# Interface changes in a nanobody designed against Ignicoccus dihydroorotate dehydrogenase

Target, dihydroorotate dehydrogenase from Ignicoccus: MIIISTLPNREDAKKIARTLVEKRLVACAWVLGEIQSFYIWKDQLQEDEETVLVLKVPKEKASEAINELRNLHPYEVPEIIAVEADYVLPEYLKWAKEVCEK

Starting nanobody, numbered sequentially along the chain: EVQLVESGGGLVQPGGSLRLSCVGSGRTSSINAVGWYRQAPGQEPEFLARILGKTVTVYADSVKGRFTISRDLAKSTVYLQMDYLKPEDTAVYYCNAYTGFPSGQAWGQGTQVTVSS

In silico complex, binder last:
């Protein structure tokens, strides 16, 4: 399973990524560089710079990973989107499950 | 709505210590993270520290080892302990939280810290 979230800065994203991996709640985490986000808030176009966090998580651990991500996330209502993978290389999946079982 | 109020600033000699407080009111149960920033006249605001959730902390390199952020959830209060203060630490100190969807922020009014002999 892939979990996607956005954070206000790289430092928060890196700290959250490190914390989740160290706790073995996720197998791997990416911190992707600055993006621009566009959306409507109170009928006005908003433009923000954000950092993307991508987590690779065995399905069995996804609820725990999401709960901890919410607890650490600086936003009151964070963007957290989970996507199931149609295919994962079996050796990668085995490794991911083993890392998160400890 | 969330309101933040800083206190604890003042005049201190170099090498001294101060503890700043950031007290939240209103919808404080929805605040996951509180940060501290400072701004000297004519400068951009500088990030100092943030506490994420209960105990996870992020520090700027300029203050690691001298500043400690902590949180008392029951009092809706976040502290910034500042040790070994230098004249360069002179600034207005602000606390900040994210409120609402990603563009919302709450800022306190600021508290002045002056480090001078």
């Amino acid at each position: 399973m892939i979990i996607i979230s956005t954070l206000p800065n790289r430092e928060d994203a890196k700290k959250i990524a490190r914390t989740l991996v160290e706790k073995r709640l996720v197998a791997c985490a990416w911190v992707l560089g600055e993006i621009q986000s566009f959306y409507i808030w109170k009928d006005q176009l908003q433009e923000d710079e954000e950092t993307v966090l991508v987590l690779k998580v065995p399905k069995e651990k996804a609820s725990e990973a999401i709960n901890e991500l919410r607890n650490l996330h600086p936003y009151e209502v964070p963007e957290i989107i989970a996507v199931e993978a149609d295919y994962v290389l079996p050796e990668y999946l085995k490794w991911a499950k083993e890392v998160c079982e400890k | 709505e969330v309101q933040l109020v800083e206190s604890g600033g003042g005049l201190v000699q170099p090498g001294g210590s101060l503890r700043l407080s950031c007290v939240g009111s209103g919808r404080t149960s929805s605040i996951n993270a509180v940060g501290w920033y400072r701004q000297a006249p004519g400068q951009e605001p500088e990030f100092l520290a943030r506490i994420l959730g209960k105990t996870v902390t992020v520090y700027a390199d300029s203050v690691k080892g001298r500043f400690t952020i902590s949180r008392d959830l029951a009092k809706s209060t976040v502290y910034l302990q500042m040790d070994y203060l230098k004249p360069e630490d002179t600034a207005v100190y602000y606390c900040n939280a994210y409120t609402g969807f990603p563009s919302g922020q709450a800022w306190g009014q600021g508290t002045q810290v002056t480090v001078s002999s």

All structures and outcomes described here are computed views of the interface, not laboratory measurements.

Round 1. The starting nanobody, the first baseline, received p.Arg50Gln and p.Val58His in CDR2. Arg50 had formed a salt bridge with target Asp12, and Val58 had rested against target Glu11 and Lys15. Computed binding went down sharply. The variant could not be placed reliably on the target, so no new contacts were assigned. Loss of the charge pair was a plausible cause, but the two changes were not separated.

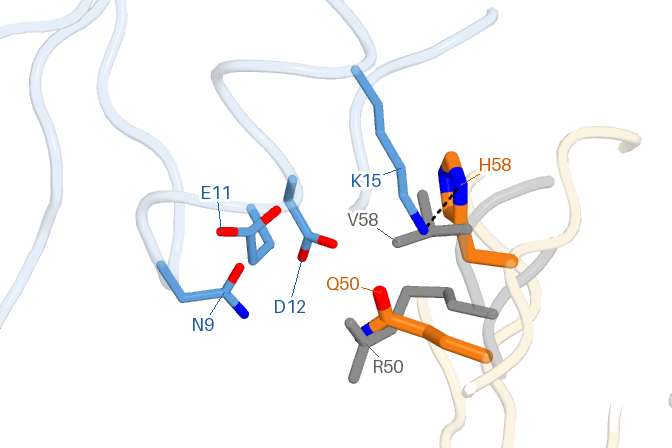
Binder changes p.Arg50Gln and p.Val58His near target Glu11, Asp12 and Lys15, with old side chains in gray, new ones in orange and target residues in blue. Only one of the repeated predictions is pictured each time, with dashes for its possible hydrogen bonds; some don't hold up in repeat predictions, and the text doesn't count them.

Round 2. Two CDR3 changes were combined, p.Tyr98His and p.Gly100Leu. The Tyr98 ring had lain against target Pro8, Pro74 and Tyr75, while the Gly100 backbone had hydrogen-bonded to target Glu76. The predicted effect was strongly negative, and no dependable binding mode emerged. The smaller, more polar histidine may have covered the target's rings poorly, and leucine may have disturbed the loop backbone.

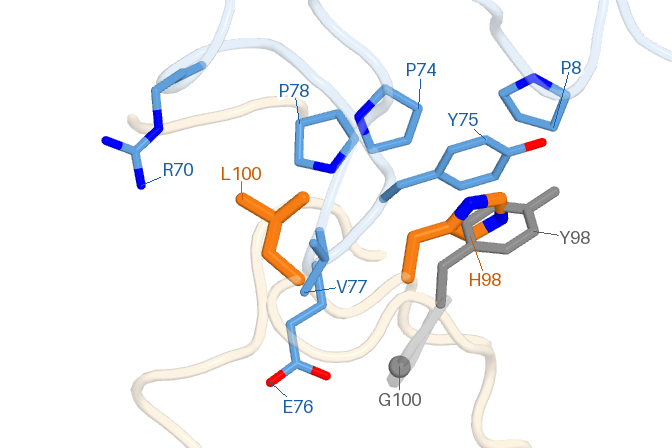
Changes p.Tyr98His and p.Gly100Leu, superimposed on the baseline pose, with target Pro8, Pro74, Tyr75 and Glu76.

Round 3. Here p.Arg50Gln was paired with p.Phe101Thr in CDR3. Arg50 had been the salt-bridge partner of target Asp12, and Phe101 had contacted target Tyr39, Trp41 and Val77. Computed binding fell far below the baseline, leaving the arrangement of the complex uncertain. Glutamine lacks the charge of arginine and threonine the broad surface of phenylalanine, and either loss could have been responsible.

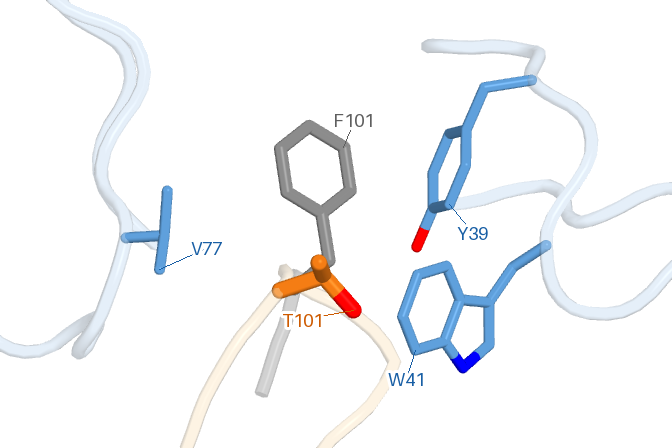
Change p.Phe101Thr with target Tyr39, Trp41 and Val77.

Round 4. The single change p.Ala33Met lengthened a CDR1 side chain that had sat against target Pro74. It had a large negative predicted effect. No trustworthy complex was available for inspection, but the result suggested that the space beside the proline suited a methyl group and little more.

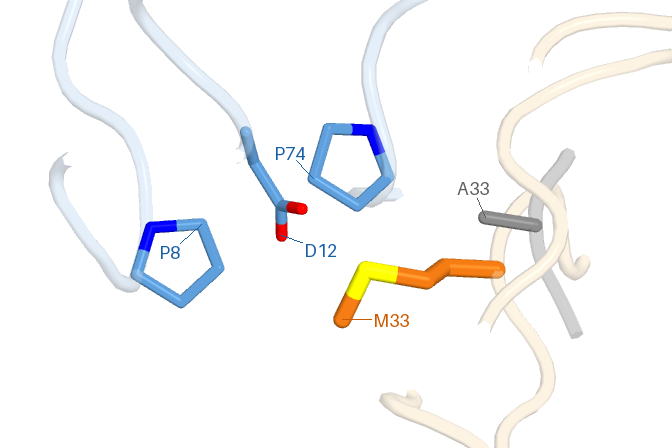
Change p.Ala33Met with target Pro8, Asp12 and Pro74.

Round 5. The CDR1 change p.Asn32Thr was made with p.Arg50Tyr. Asn32 had hydrogen-bonded to the backbone of target Arg70 and His73, and Arg50 had paired with target Asp12. Computed binding dropped steeply, and the nanobody had no well-defined position. Threonine may have been too short to replace the asparagine amide, and tyrosine could not supply a positive charge; their shares in the loss were unknown.

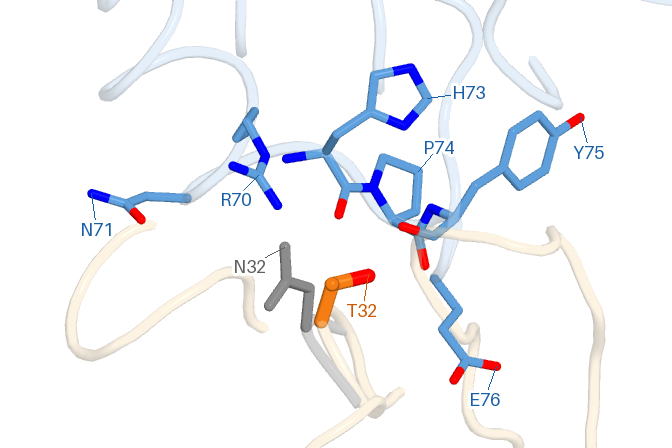
Change p.Asn32Thr, overlaid on the baseline pose, with target Arg70, Asn71 and His73.

Round 6. This round combined p.Ser30Gly in CDR1 with p.Tyr98Glu. Ser30 had touched and hydrogen-bonded to target Glu76, and Tyr98 had covered target Pro8, Pro74 and Tyr75. The predicted effect was negative and large, with a structure too uncertain to yield contacts. A carboxylate was probably a poor substitute for an aromatic ring on this largely nonpolar patch, although removal of the serine may also have mattered.

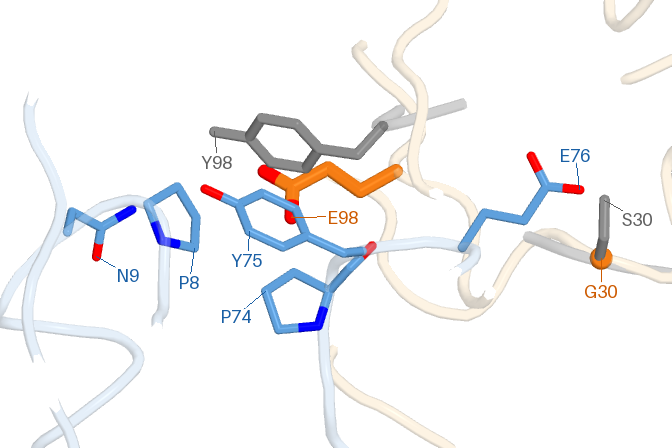
Changes p.Ser30Gly and p.Tyr98Glu, placed on the baseline pose, with target Pro8, Pro74, Tyr75 and Glu76.

Round 7. In CDR3, p.Pro102Lys replaced a proline that had leaned on target Tyr39 and Tyr75. Computed binding went up, and the variant became the baseline. Lys102 kept both tyrosine contacts and formed salt bridges with target Glu50 and Glu79. The backbones of binder Lys102 and Gly100 gained hydrogen bonds to the backbone of target Val77, while binder Ser103 lost its backbone bond to target Tyr39. Lysine probably helped by bringing a positive charge to the acidic pair and by supplying the backbone NH that proline lacks.

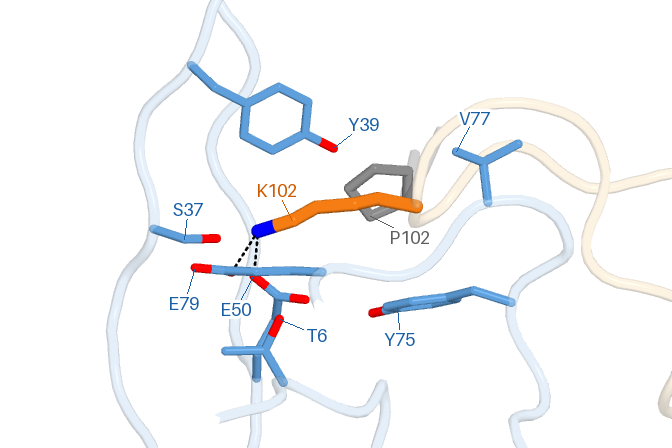
Change p.Pro102Lys with target Tyr39, Glu50, Tyr75, Val77 and Glu79.

Round 8. The changes p.Thr28Ala and p.Phe101Arg were added to the Lys102 baseline. Thr28, in CDR1, had made no persistent contact with the target; Phe101 had met target Tyr39, Trp41 and Val77 in the starting complex. The predicted effect was positive, and both changes were carried forward. Arg101 took over the salt bridges to target Glu50 and Glu79, hydrogen-bonded to target Thr6 and lay against target Tyr39 and Tyr75. Binder Lys102 left target Tyr39 and now bonded to the backbone of target Pro8 and Glu49. The flat, charged end of arginine suits a site of carboxylates and aromatic rings, which offered a likely explanation, although neither change was tested alone.

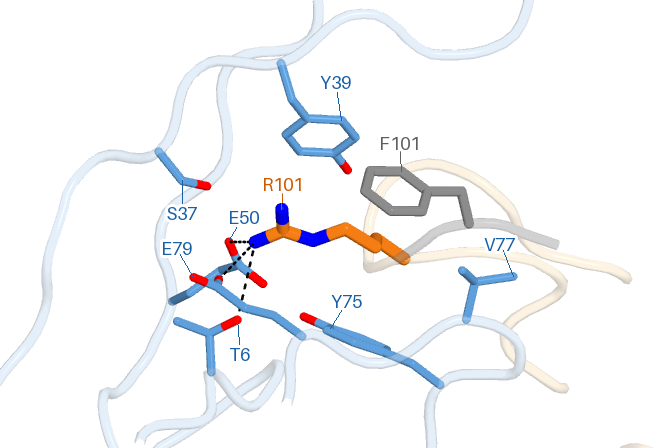
Change p.Phe101Arg with target Thr6, Tyr39, Glu50, Tyr75 and Glu79.

Round 9. The next variant carried p.Ser30Arg and, in CDR2, p.Leu52Tyr. Ser30 had hydrogen-bonded to target Glu76, and Leu52 had nestled against target Ile16 and Leu72. Computed binding went down. Arg30 only grazed Glu76, and binder Ile31 lost contact with that residue. Tyr52 hydrogen-bonded to target Asp12 and touched target Lys15 and Leu72, but not Ile16, while the backbone of binder Thr57 gained a bond to Lys15. The new polar contacts apparently did not offset the losses, which this round alone could not rank.

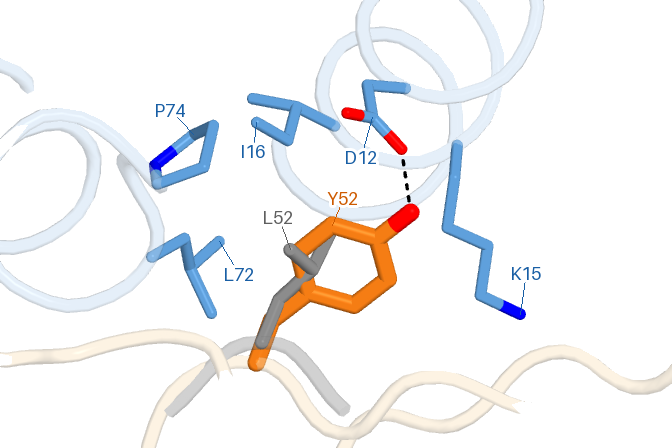
Change p.Leu52Tyr with target Asp12, Lys15, Ile16 and Leu72.

Round 10. On its own, p.Leu52Tyr again replaced the leucine that had contacted target Ile16 and Leu72. The predicted effect was negative. Tyr52 made the same contacts as in round 9, and the bond from binder Thr57 to target Lys15 reappeared. Because binder Ser30 was intact, the tyrosine was sufficient to cause a decline in this baseline, possibly because it gave up hydrophobic contact with Ile16.

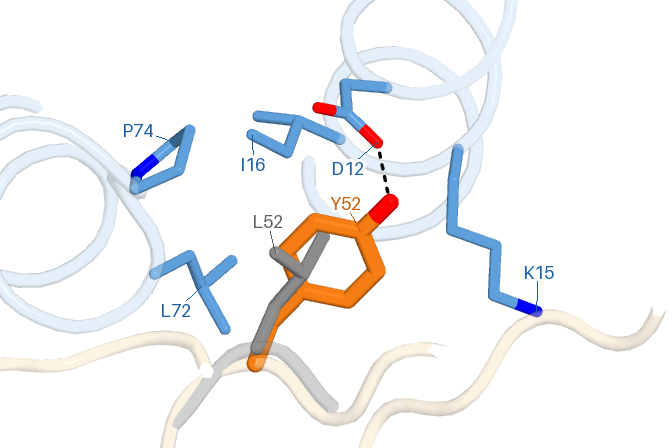
The single change p.Leu52Tyr with target Asp12, Lys15, Ile16, Leu72 and Pro74.

Round 11. Charged residues were introduced by p.Leu52Glu and p.Gly100Lys. Leu52 had touched target Ile16 and Leu72, and Gly100 had made main-chain hydrogen bonds with the backbone of target Glu76 and Val77. Computed binding went down by a wide margin, and no credible docking geometry was found. Burying glutamate against aliphatic side chains would be costly, and lysine may have disrupted the close backbone pairing.

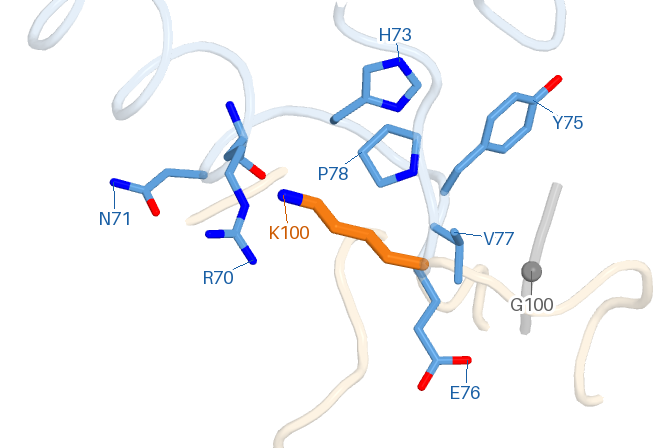
Change p.Gly100Lys, superimposed on the baseline pose, with target Tyr75, Glu76, Val77 and Pro78.

Round 12. The change p.Ser30Arg was tested alone, removing the hydroxyl that had bonded to target Glu76. Computed binding was essentially unchanged, and the baseline kept its serine. Arg30 made only marginal contact with Glu76, despite their opposite charges. The serine hydrogen bond therefore seemed dispensable, consistent with p.Leu52Tyr having driven the decline in round 9.

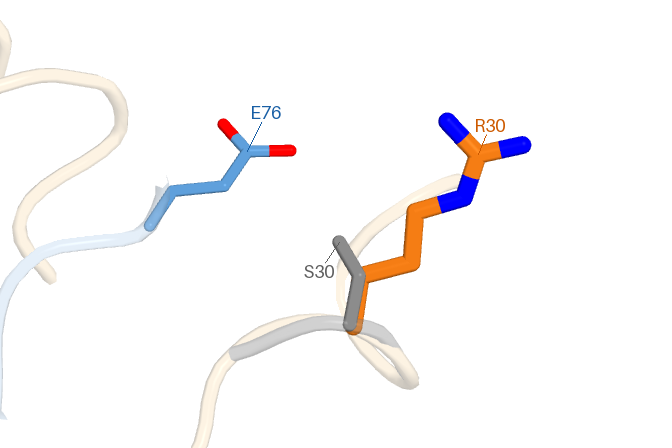
Change p.Ser30Arg with target Glu76.

Round 13. With p.Arg101Met, an uncharged chain replaced the arginine that had engaged target Thr6, Tyr39, Glu50, Tyr75 and Glu79. A negative predicted effect followed. Met101 settled against target Trp41 and Val77, much as the original phenylalanine had, and made no salt bridges. Binder Lys102 returned to target Tyr39 and lost its contacts with target Pro8 and Asp48. This isolated comparison supported a contribution from Arg101, probably through both charge pairing and the positioning of its neighbor.

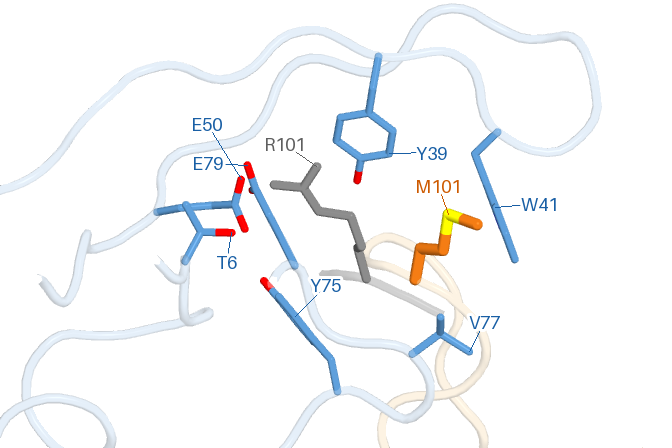
Change p.Arg101Met with target Trp41, Glu50, Val77 and Glu79.

Round 14. The changes p.Ala33Val and p.Lys102Arg were made together. Ala33 had abutted target Pro74; Lys102 had bonded to the backbone of target Pro8 and Glu49 and run alongside target Pro8, Asp48 and Tyr75. Computed binding fell markedly, and the interface could no longer be modelled with confidence. Crowding at binder position 33 would agree with round 4, but a poor fit of the bulkier arginine could not be excluded.

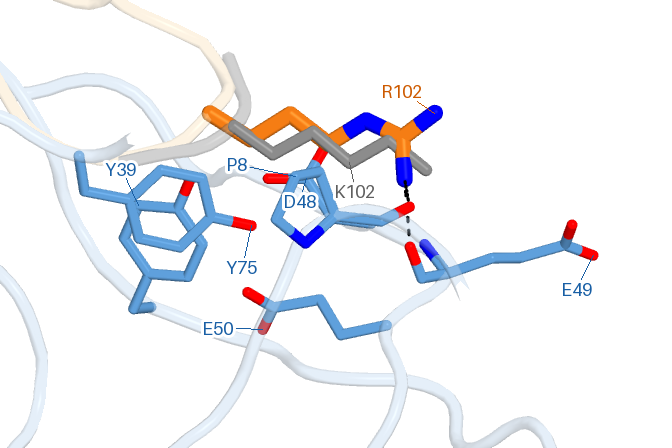
Change p.Lys102Arg with target Pro8, Asp48, Glu49 and Tyr75.

Round 15. The reversion p.Lys102Pro removed the lysine that had bonded to the backbone of target Pro8 and Glu49, leaving binder Arg101 in place. The effect on predicted binding was negative. Pro102 touched target Tyr39, Asp48, Glu50 and Tyr75 without hydrogen bonding. Arg101 gained contact with target Trp41 but lost target Thr6 and Tyr75. Lysine thus appeared useful even after ceding its salt bridges, perhaps because its hydrogen bonds held the loop in a way that suited the arginine.

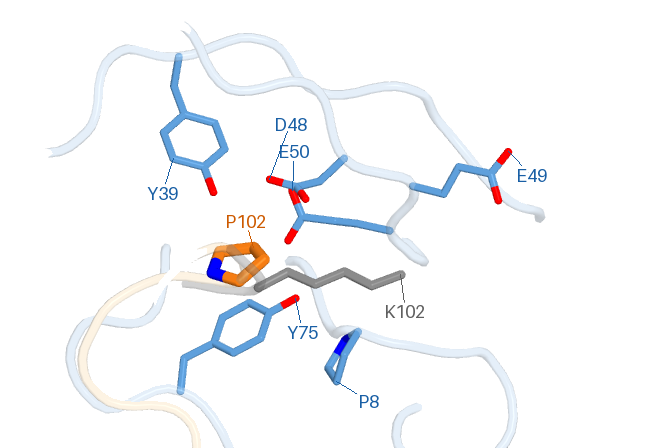
Change p.Lys102Pro with target Pro8, Tyr39, Asp48, Glu49, Glu50 and Tyr75.

Round 16. The single change p.Gly100Leu added a side chain where glycine had paired with the backbone of target Glu76 and Val77. Computed binding decreased. Leu100 reached target Trp41 but lost that pairing, and binder Thr99 bonded to the Glu76 backbone instead. Binder Lys102 lost contact with target Tyr75, and binder Ser103 exchanged a hydrogen bond to target Asp48 for contacts with target Tyr39 and Trp41. The loop seemed to have shifted register to accommodate leucine, at a cost that the new packing did not repay.

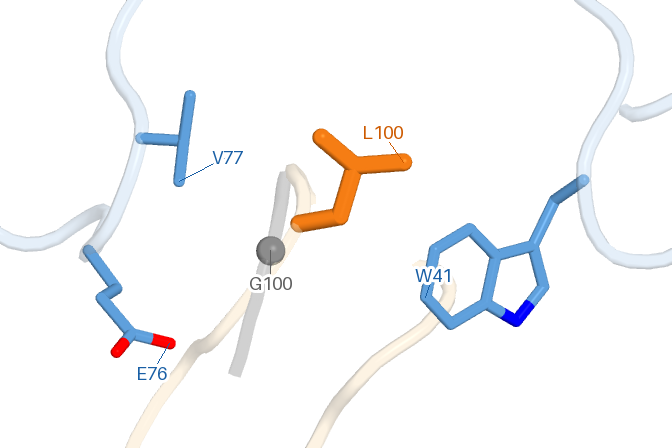
Change p.Gly100Leu with target Trp41, Glu76 and Val77.

Round 17. The CDR2 change p.Val56Leu accompanied p.Gly100Leu. Val56 had rested on target Lys15 and Leu72, and Gly100 had bonded to the backbone of target Glu76 and Val77. Relative to the baseline, the predicted effect was negative. Leu56 kept the partners of valine, although binder Leu52 lost contact with Leu72. Leu100 again met target Trp41, and binder Thr99 took over the backbone pairing. The same loop shift probably contributed, with no evident compensation from the larger residue at position 56.

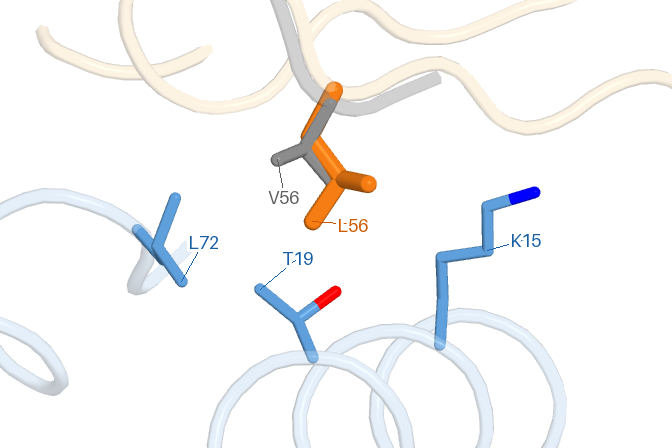
Change p.Val56Leu with target Lys15, Thr19 and Leu72.

Round 18. Within CDR2, p.Leu52Tyr was combined with p.Val58Leu. Leu52 had contacted target Ile16 and Leu72, and Val58 had contacted target Glu11 and Lys15. Computed binding went up, and both changes were kept. Tyr52 hydrogen-bonded to target Asp12 and this time reached Ile16 as well as Lys15 and Leu72, while Leu58 touched only Glu11. Binder Arg50 gained packing against Asp12, and the binder Thr57 backbone bonded to Lys15. Leu58 may have allowed the tyrosine to add its polar contact without abandoning Ile16. However, p.Val58Leu was never tested alone, so an independent benefit remained possible.

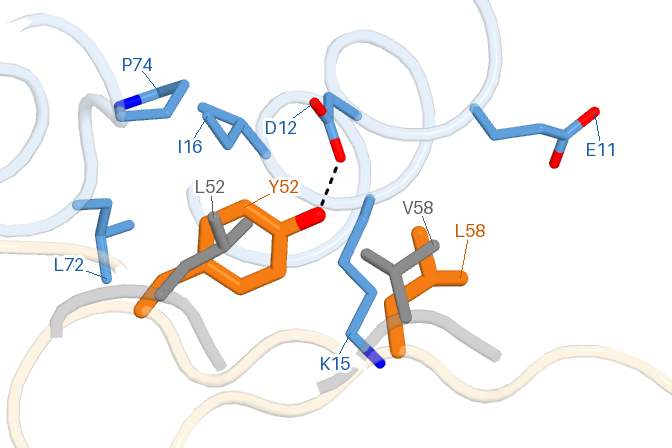
Changes p.Leu52Tyr and p.Val58Leu with target Glu11, Asp12, Lys15, Ile16 and Leu72.

The round 18 design was the best overall, carrying p.Thr28Ala, p.Leu52Tyr, p.Val58Leu, p.Phe101Arg and p.Pro102Lys. Its computed binding was far above that of the starting nanobody, and its interface was predicted with confidence.

Final nanobody: EVQLVESGGGLVQPGGSLRLSCVGSGRASSINAVGWYRQAPGQEPEFLARIYGKTVTLYADSVKGRFTISRDLAKSTVYLQMDYLKPEDTAVYYCNAYTGRKSGQAWGQGTQVTVSS

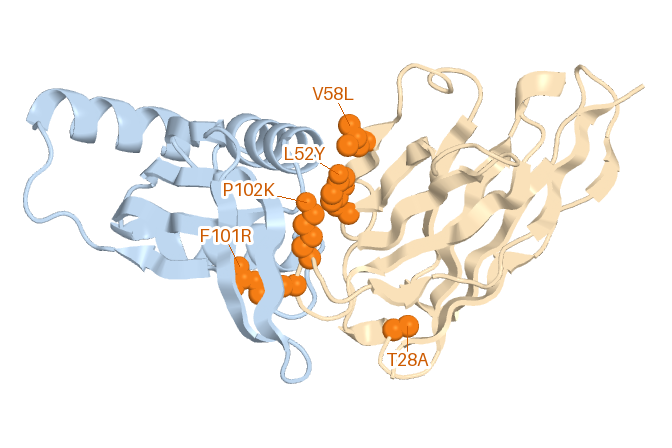
The whole final complex, with the target in pale blue, the binder in pale orange and side chains that differ from the start as orange spheres.

Against this target, the predictions favored a positively charged CDR3. Binder Arg101 paired with target Glu50 and Glu79 beside target Tyr39 and Tyr75, while binder Lys102 bonded to the target backbone; methionine at 101 and proline at 102 were less favorable. Glycine was preferred at binder position 100, where the main chain paired with target Glu76 and Val77. On the target's helices, the preferred CDR2 combined Tyr52 with Leu58, joining a hydrogen bond to target Asp12 with hydrophobic contact at target Ile16 and Leu72. Tyr52 without Leu58 was disfavored.

The predictions also favored a small residue at binder position 33, against target Pro74. They supported keeping the binder's Arg50 charge at target Asp12, its Tyr98 ring on target Pro8, Pro74 and Tyr75, and its Asn32 amide at the target backbone, although these were only replaced alongside other changes. Binder position 30 accepted either serine or arginine. The features to avoid were added bulk at binder positions 33 and 100 and, less certainly, an acidic side chain at 52 or 98 or loss of the positive charge at 50.